# Editing a minibinder against a ketosteroid isomerase-related protein

The target is a ketosteroid isomerase-related protein from Pseudomonadota.

Target sequence: MTDKLKPRQAMQKLADDISAGRWQDLHMIYSEDTEVRHPQARDQSALLNGRDGLKAHFERFFSTGVSLKATPIHFHDTTDPEVVIGQFTYHGRNGFGMDRFDLEACFIWRVRDGLVIDTTDFLSQPLAPRN

Starting minibinder: MSAALRRLLRFERDLEDSEDLSEEEIRRALLDIYNDLREDPDASAFDLFYVEAVGAEALRRARRRRR

Here is the predicted structure of the unmutated complex.
């Protein structure tokens, strides 16, 4: 029996795969016609369309050598069983130097039939690491 | 245009005009830009993503010059 990812499981898989550096096939958790929004972005990253768009996005970002490690996700279920909100922190290390940073994350995901069909993802500016 | 973005664009131009910057000089310049992002109320994680891409390319070029 093949289990389809539920909304919490899909978001947890993203966080786990990014934390482990397994980004090359991460686009496969998204539907072919997925729509990913980053409302704070000022370039084409503001709206990514389709699985191929996500593949290019992950390659562009993670091929730089940047490292992100997610803390445990605080999930908030919604009245729509397809929709979950997750809050967590990425502990990051830039790919060009020794500096570290935190990004606070709040992602709103819709997952249907085991695939991410749209998101609205908020990320903070790079912050100094917290103790 | 934010101060951090202006500095990044100037750095990209300077990199094209000079191929003698060491890895250490490149890292130092990029960290200065990165610190500007932390102080910029208009910055976001996506400005960081751009800095990461520029930095990776700059370091690749510097490494090729040392070979």

All structures and effects described here are model predictions, and none has been checked by experiment.

## Y34F

Y34F, in the binder's second helix, is predicted to improve binding. Tyr34 lies against the target's Asp99, Phe101 and Pro126, and phenylalanine keeps the contacts with Phe101 and Pro126. The tyrosine hydroxyl shows no hydrogen bond to the target, so removing it may spare the cost of burying an unpaired polar group. This variant becomes the running best.

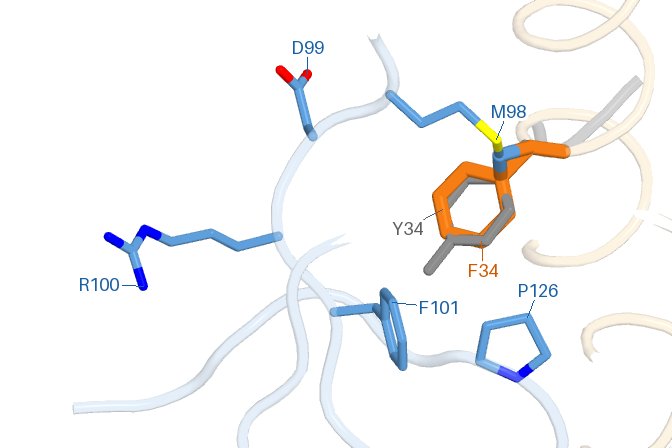
Y34F near the target's Asp99, Phe101 and Pro126, with the old side chain gray, the new one orange and target residues blue. Throughout, dashed lines are the polar contacts of just the one model drawn; the text follows the consensus of the predictions, so the two can differ.

## R38M + F46Y

With R38M + F46Y, the modelled interface improves. In the second helix, Arg38 gives up hydrogen bonds to the target's Arg100 and Gln125, and methionine settles against Phe101, Pro126 and Leu127, a nonpolar patch that plausibly suits it. In the third helix, Tyr46 keeps the old ring's contacts with the target's His38, Gln40 and Ala41 but loses Leu123. Neither edit can be credited alone, and both are carried forward.

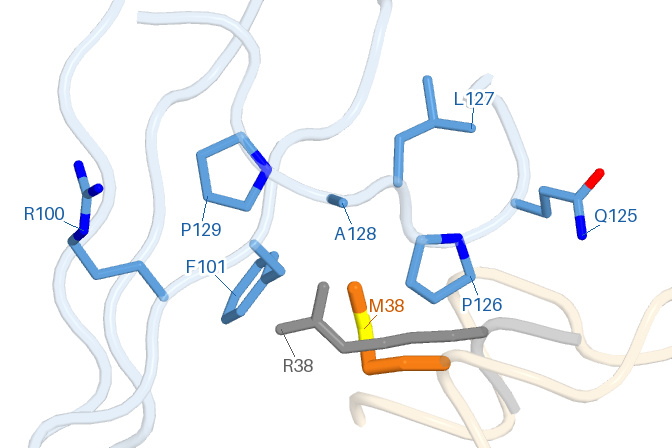
R38M beside the target's Arg100, Phe101, Gln125, Pro126 and Leu127.

## A43V

A43V is computed to be unfavorable. This position, in the loop between the binder's second and third helices, only grazes the target's Gln125 and Pro126 with either side chain. The binder's Leu37 loses its contact with Pro126, so the branched valine may disturb the loop while adding no useful packing. The edit is dropped.

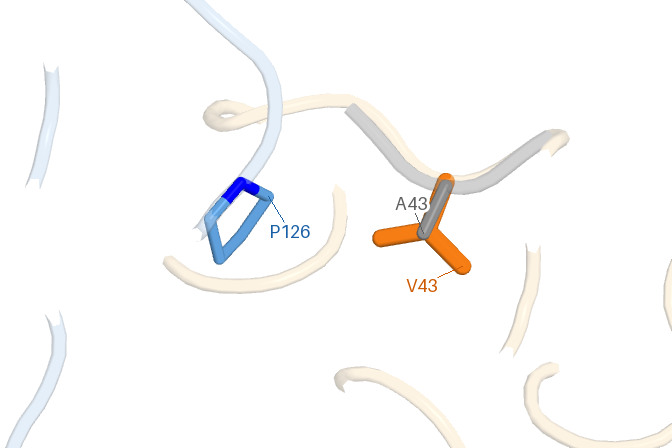
A43V next to the target's Pro126.

## L30W

L30W is strongly disfavored by the calculation. Leu30, in the second helix, rests on the target's Phe96, and tryptophan reaches Asn94 as well. However, the binder's Leu31 loses the target's Asp99, Phe34 loses Phe96, and Leu37 loses Pro126. The bulky indole probably displaces its neighbors, and Leu30 stays.

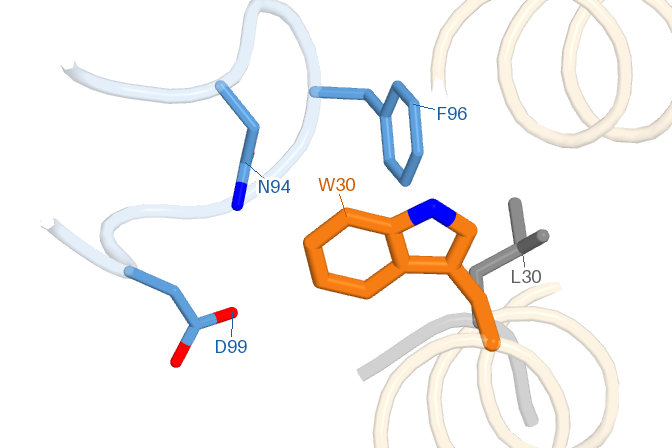
L30W with the target's Asn94, Phe96 and Asp99.

## Y46K

The predicted effect of Y46K is strongly negative. Tyr46, early in the third helix, covers the target's His38, Gln40 and Ala41, whereas lysine misses Gln40. A flexible, charged chain seems a poor substitute for a broad aromatic face here. The running best keeps tyrosine.

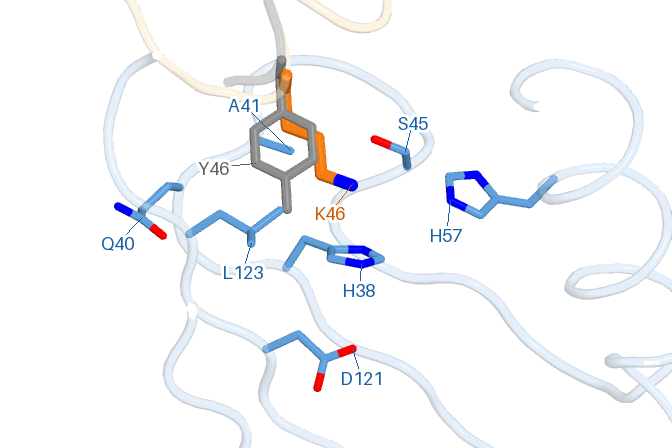
Y46K beside the target's His38, Gln40 and Ala41.

## F34Y + A45P

F34Y + A45P is predicted to impair binding severely. In the running best, Phe34 touches the target's Phe96, Asp99 and Phe101, while Ala45, near the start of the third helix, meets Leu103 and Leu123. The variant cannot be placed reliably on the target, so there are no new contacts to interpret. It restores a hydroxyl already disfavored and adds a proline that restricts the backbone, but their shares of the loss are unknown. Both edits are discarded.

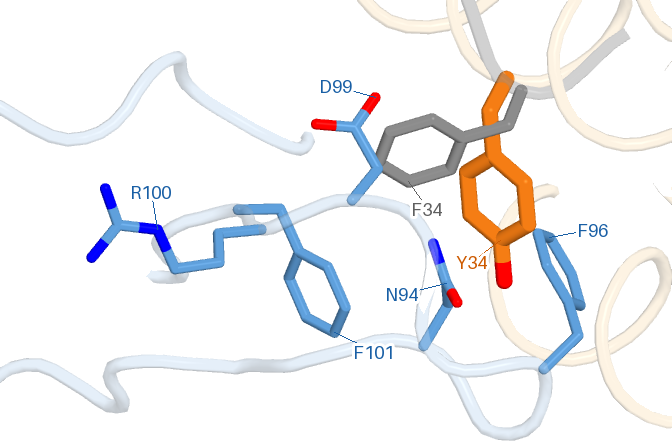
F34Y with the target's Phe96, Asp99 and Phe101.

## F34T + E52N

The modelled interface deteriorates sharply with F34T + E52N. Thr34 retains only the target's Asp99, losing both aromatic partners. In the third helix, Glu52 lies along the target's Thr64, Val66, Asn94 and Phe96 and hydrogen-bonds to the Gly95 backbone, while the shorter asparagine reaches only Thr64. Both edits withdraw side chains from around Phe96, so either could be responsible. Neither is kept.

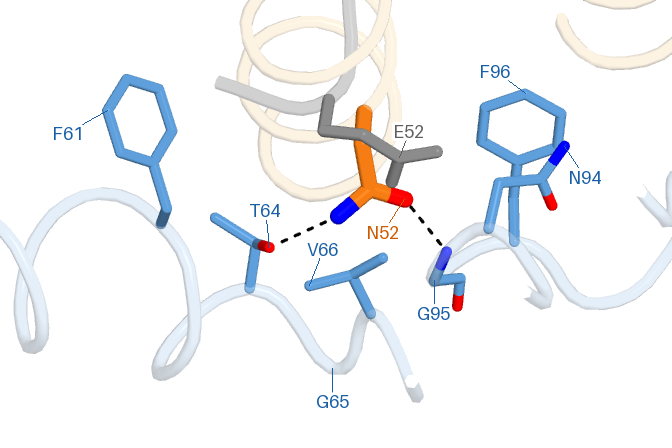
E52N among the target's Thr64, Val66, Asn94, Gly95 and Phe96.

## L59D

For L59D, the predicted effect is negative. Leu59, farther along the third helix, leans on the target's Phe96, but aspartate makes no lasting contact with the target. A short, charged side chain is unlikely to replace leucine's hydrophobic cover of that ring. Leucine remains.

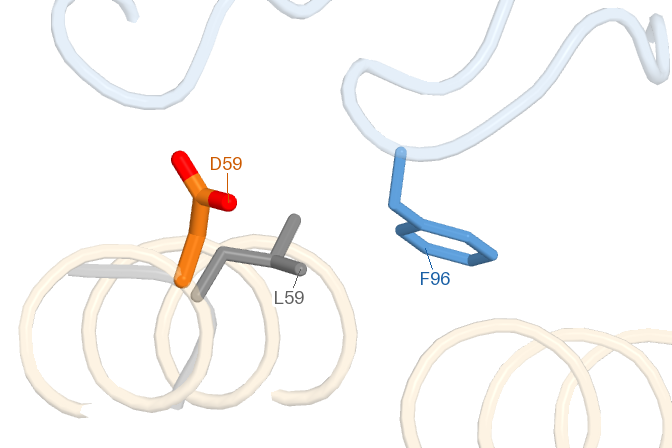
L59D near the target's Phe96.

## F34K

F34K is computed to be highly unfavorable. It removes the ring that meets the target's Phe96, Asp99 and Phe101, and no dependable binding arrangement emerges for the variant. Although nearby Asp99 offers an opposite charge, the result suggests that this site values nonpolar packing more than a possible salt bridge. The edit is set aside.

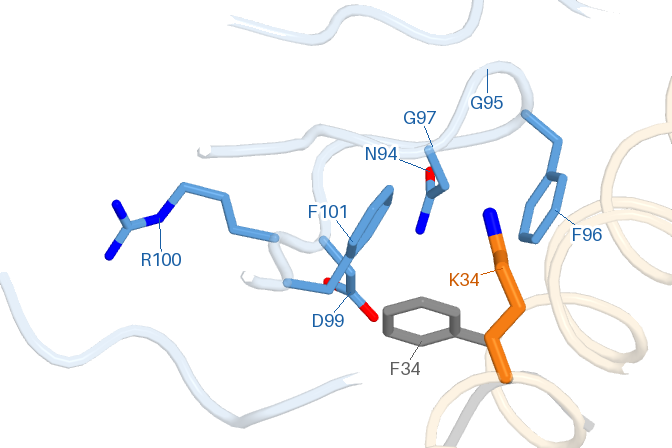
F34K near the target's Phe96, Asp99 and Phe101, with the variant laid onto the earlier design's pose.

## F49I

The calculation disfavors F49I. From the third helix, Phe49 spans the target's Phe61, Leu103 and Leu123, whereas isoleucine touches only Phe61. Both side chains are hydrophobic, so the difference probably lies in reach and shape. Phe49 is retained.

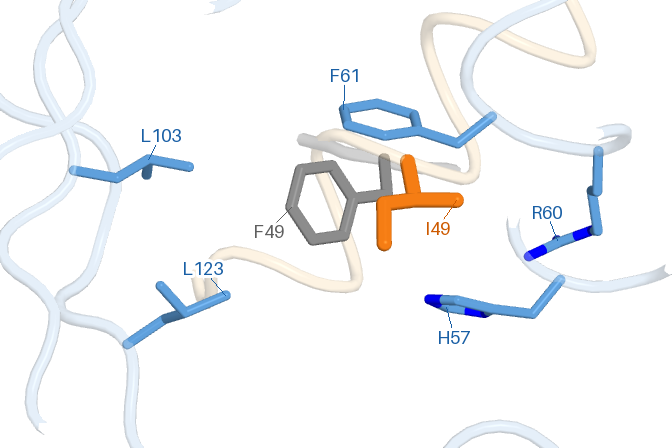
F49I facing the target's Phe61, Leu103 and Leu123.

## M38Y

M38Y is predicted to impair binding. Like methionine, tyrosine contacts the target's Phe101 and Pro126, but it trades Leu127 for Asp99. The binder's Leu31 and Phe34 both lose Asp99, and Leu31 also loses Phe96. The rigid ring may force a rearrangement that flexible methionine avoids, and Met38 stays.

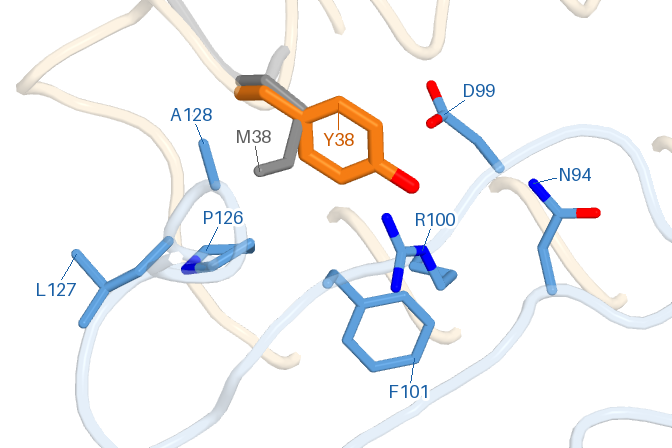
M38Y with the target's Asp99, Phe101, Pro126 and Leu127.

## A53V

A53V is predicted to improve binding. Ala53, in the third helix, only brushes the target's Arg60 and Thr64. Valine makes firm contact with Arg60, and the binder's neighboring Glu52 gains the target's Phe61. The added methyl groups likely fill spare room beside the arginine, whose long side chain offers a packing surface despite its charged tip. This variant is the new running best.

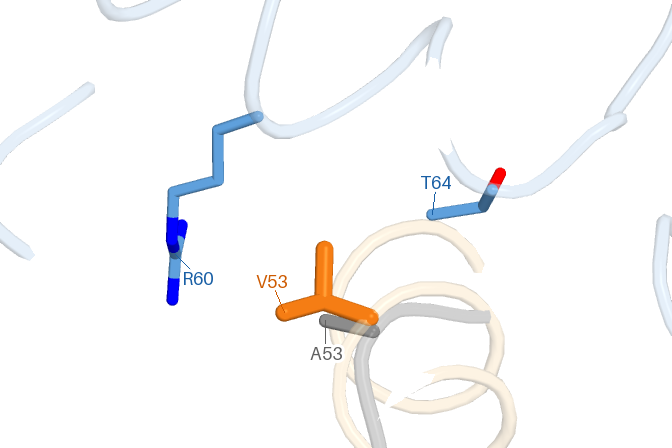
A53V beside the target's Arg60 and Thr64.

## F34E + D40T

F34E + D40T has a strongly negative predicted effect. Glu34 keeps the target's Phe96 and hydrogen-bonds to the Gly97 backbone, but leaves Asp99 and Phe101. Binder loop position 40 only skims the target's Gln125 before and after.

The binder also shifts: its loop gains polar contacts with the target's Arg42 and Gln125, while Leu30 loses Phe96 and Met38 loses Phe101 and Leu127. The new bonds apparently fail to repay the lost packing. The edits cannot be judged separately, and both are dropped.

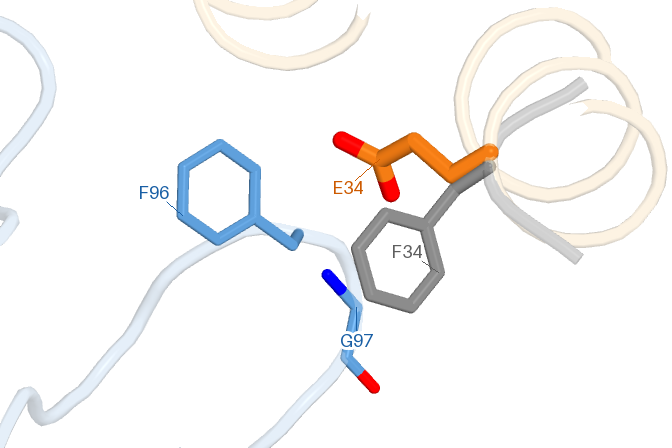
F34E near the target's Phe96 and Gly97, with the old binder laid onto the new pose.

## F49V

With F49V, the modelled interface deteriorates. Valine, like isoleucine before it, holds the target's Phe61 but loses Leu103 and Leu123. A new contact between the binder's Met38 and the target's Ala128 does not make up the difference. The two substitutions together suggest that this site needs the span of a ring, and phenylalanine stays.

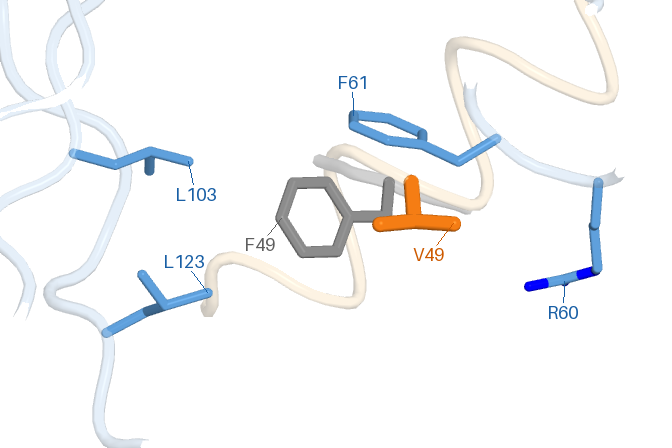
F49V with the target's Phe61, Leu103 and Leu123.

## L30V

L30V is computed to be unfavorable. Valine still touches the target's Phe96, but the binder's Phe34 and Val51 both lose that ring. With larger and smaller replacements each disrupting neighboring contacts, leucine appears well sized for this cluster. It remains in the running best.

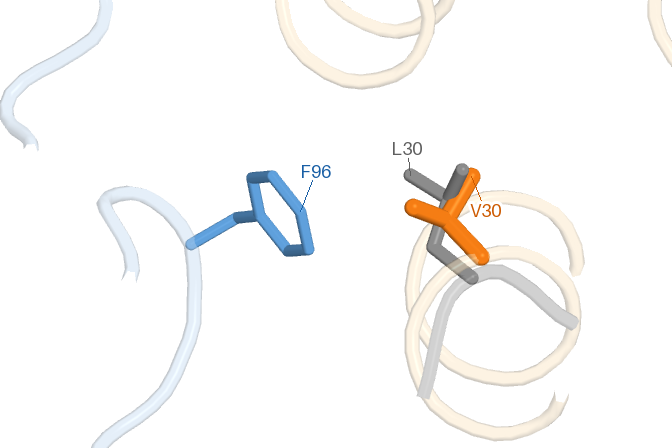
L30V against the target's Phe96.

## L37I

L37I leaves predicted binding essentially unchanged. In the second helix, Leu37 makes only marginal contact with the target's Pro126, and isoleucine sits against it more fully. An added contact need not bring a gain, and the running best keeps leucine.

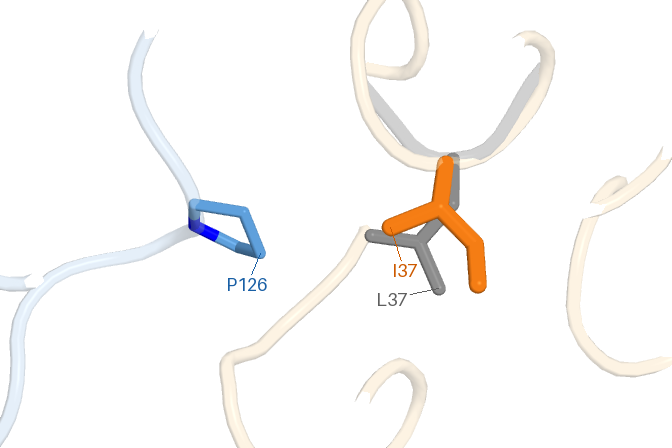
L37I beside the target's Pro126.

## V51L

V51L is favored by the calculation. Both side chains contact the target's Phe96 from the third helix, and the binder's Phe34 loses that ring in the variant, so the contacts alone do not explain the gain. Leucine may cover the ring better, and it generally suits a helix better than valine does. The edit joins the running best.

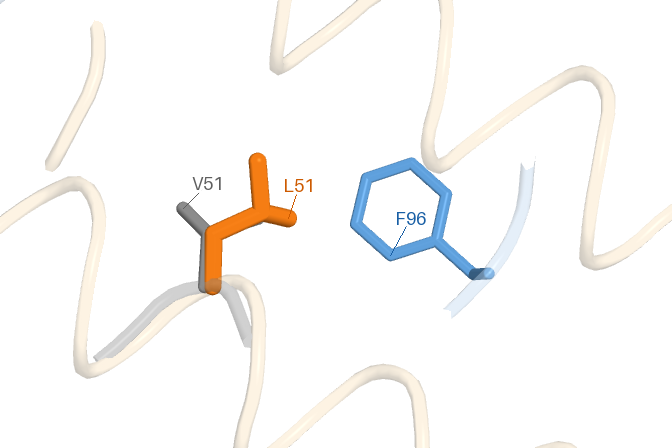
V51L against the target's Phe96.

## F34N

The predicted effect of F34N is negative. Phe34 now rests on the target's Asp99 and Phe101, and asparagine exchanges that packing for a hydrogen bond to Asn94. The small polar side chain probably leaves too much of Phe101 uncovered. The edit is not kept.

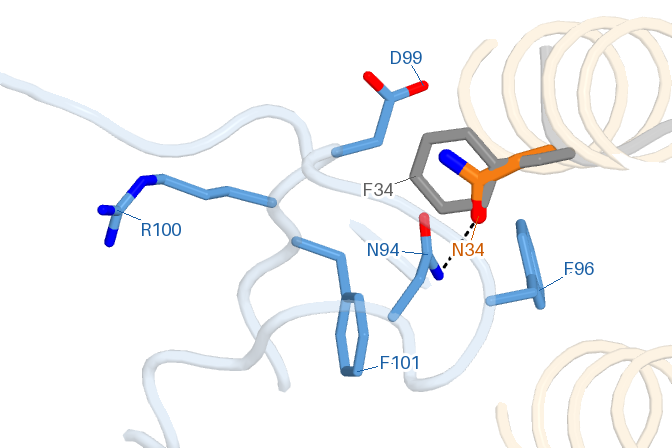
F34N with the target's Asn94, Asp99 and Phe101.

## F34W

F34W is disfavored by the calculation. Tryptophan keeps the target's Asp99 and Phe101 and adds Asn94 and Phe96, while the binder's Leu37 gains Pro126. These broader contacts do not account for the outcome, though the larger ring may fit with strain or bury its polar NH without a partner. Phe34 stays.

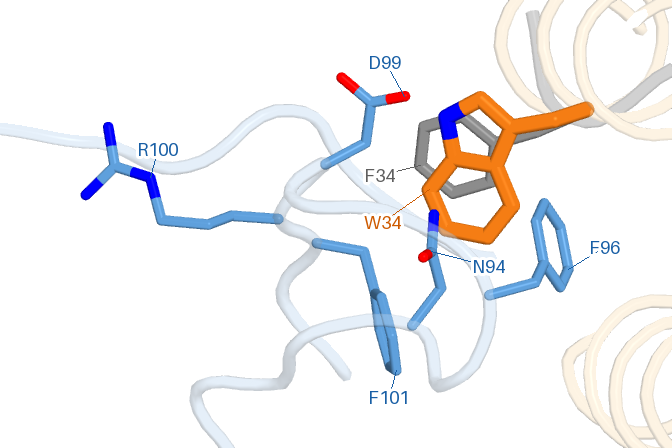
F34W among the target's Asn94, Phe96, Asp99 and Phe101.

## The final design

The best design overall carries Y34F + R38M + F46Y + V51L + A53V. Its interface is modelled with confidence, and it is predicted to bind far better than the starting design.

Final sequence: MSAALRRLLRFERDLEDSEDLSEEEIRRALLDIFNDLMEDPDASAYDLFYLEVVGAEALRRARRRRR

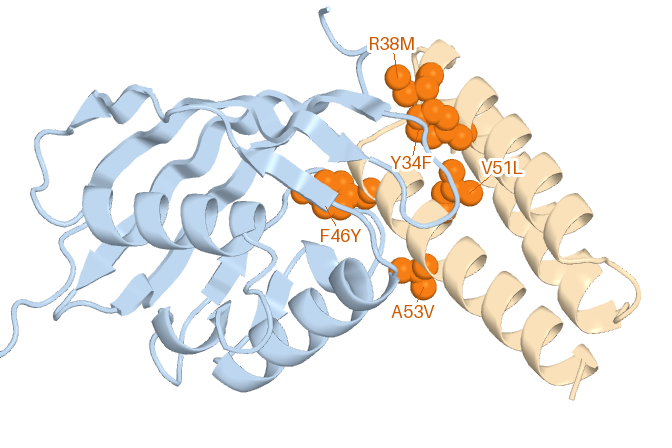
The final complex, with the target pale blue, the binder pale orange and side chains that differ from the start shown as orange spheres.

## What this target wants from a binder

The predictions favor closely fitted, mostly nonpolar packing from the binder's second and third helices. The target's Phe96 is surrounded by the binder's Leu30, Leu31, Leu51 and Leu59, with leucine preferred over the alternatives tried at 30, 51 and 59. The binder's Glu52 lies alongside and hydrogen-bonds to the target's Gly95 backbone, although its contribution is never isolated.

Around the target's Phe101 and Pro126, the calculation favors phenylalanine at binder position 34 and flexible methionine over tyrosine at 38, with Leu48 packing on the same patch. Binder position 49 does best with a ring that spans the target's Phe61, Leu103 and Leu123. An aromatic at 46 suits the target's His38, Gln40 and Ala41, and valine at 53 suits its Arg60.

The predictions argue against charge at binder positions 34, 46 and 59, polar side chains at 34, tryptophan at 30 or 34, smaller branched residues at 30 or 49, and valine at loop position 43. Extra contacts and hydrogen bonds do not reliably improve the modelled interface, especially when existing packing is lost to make them.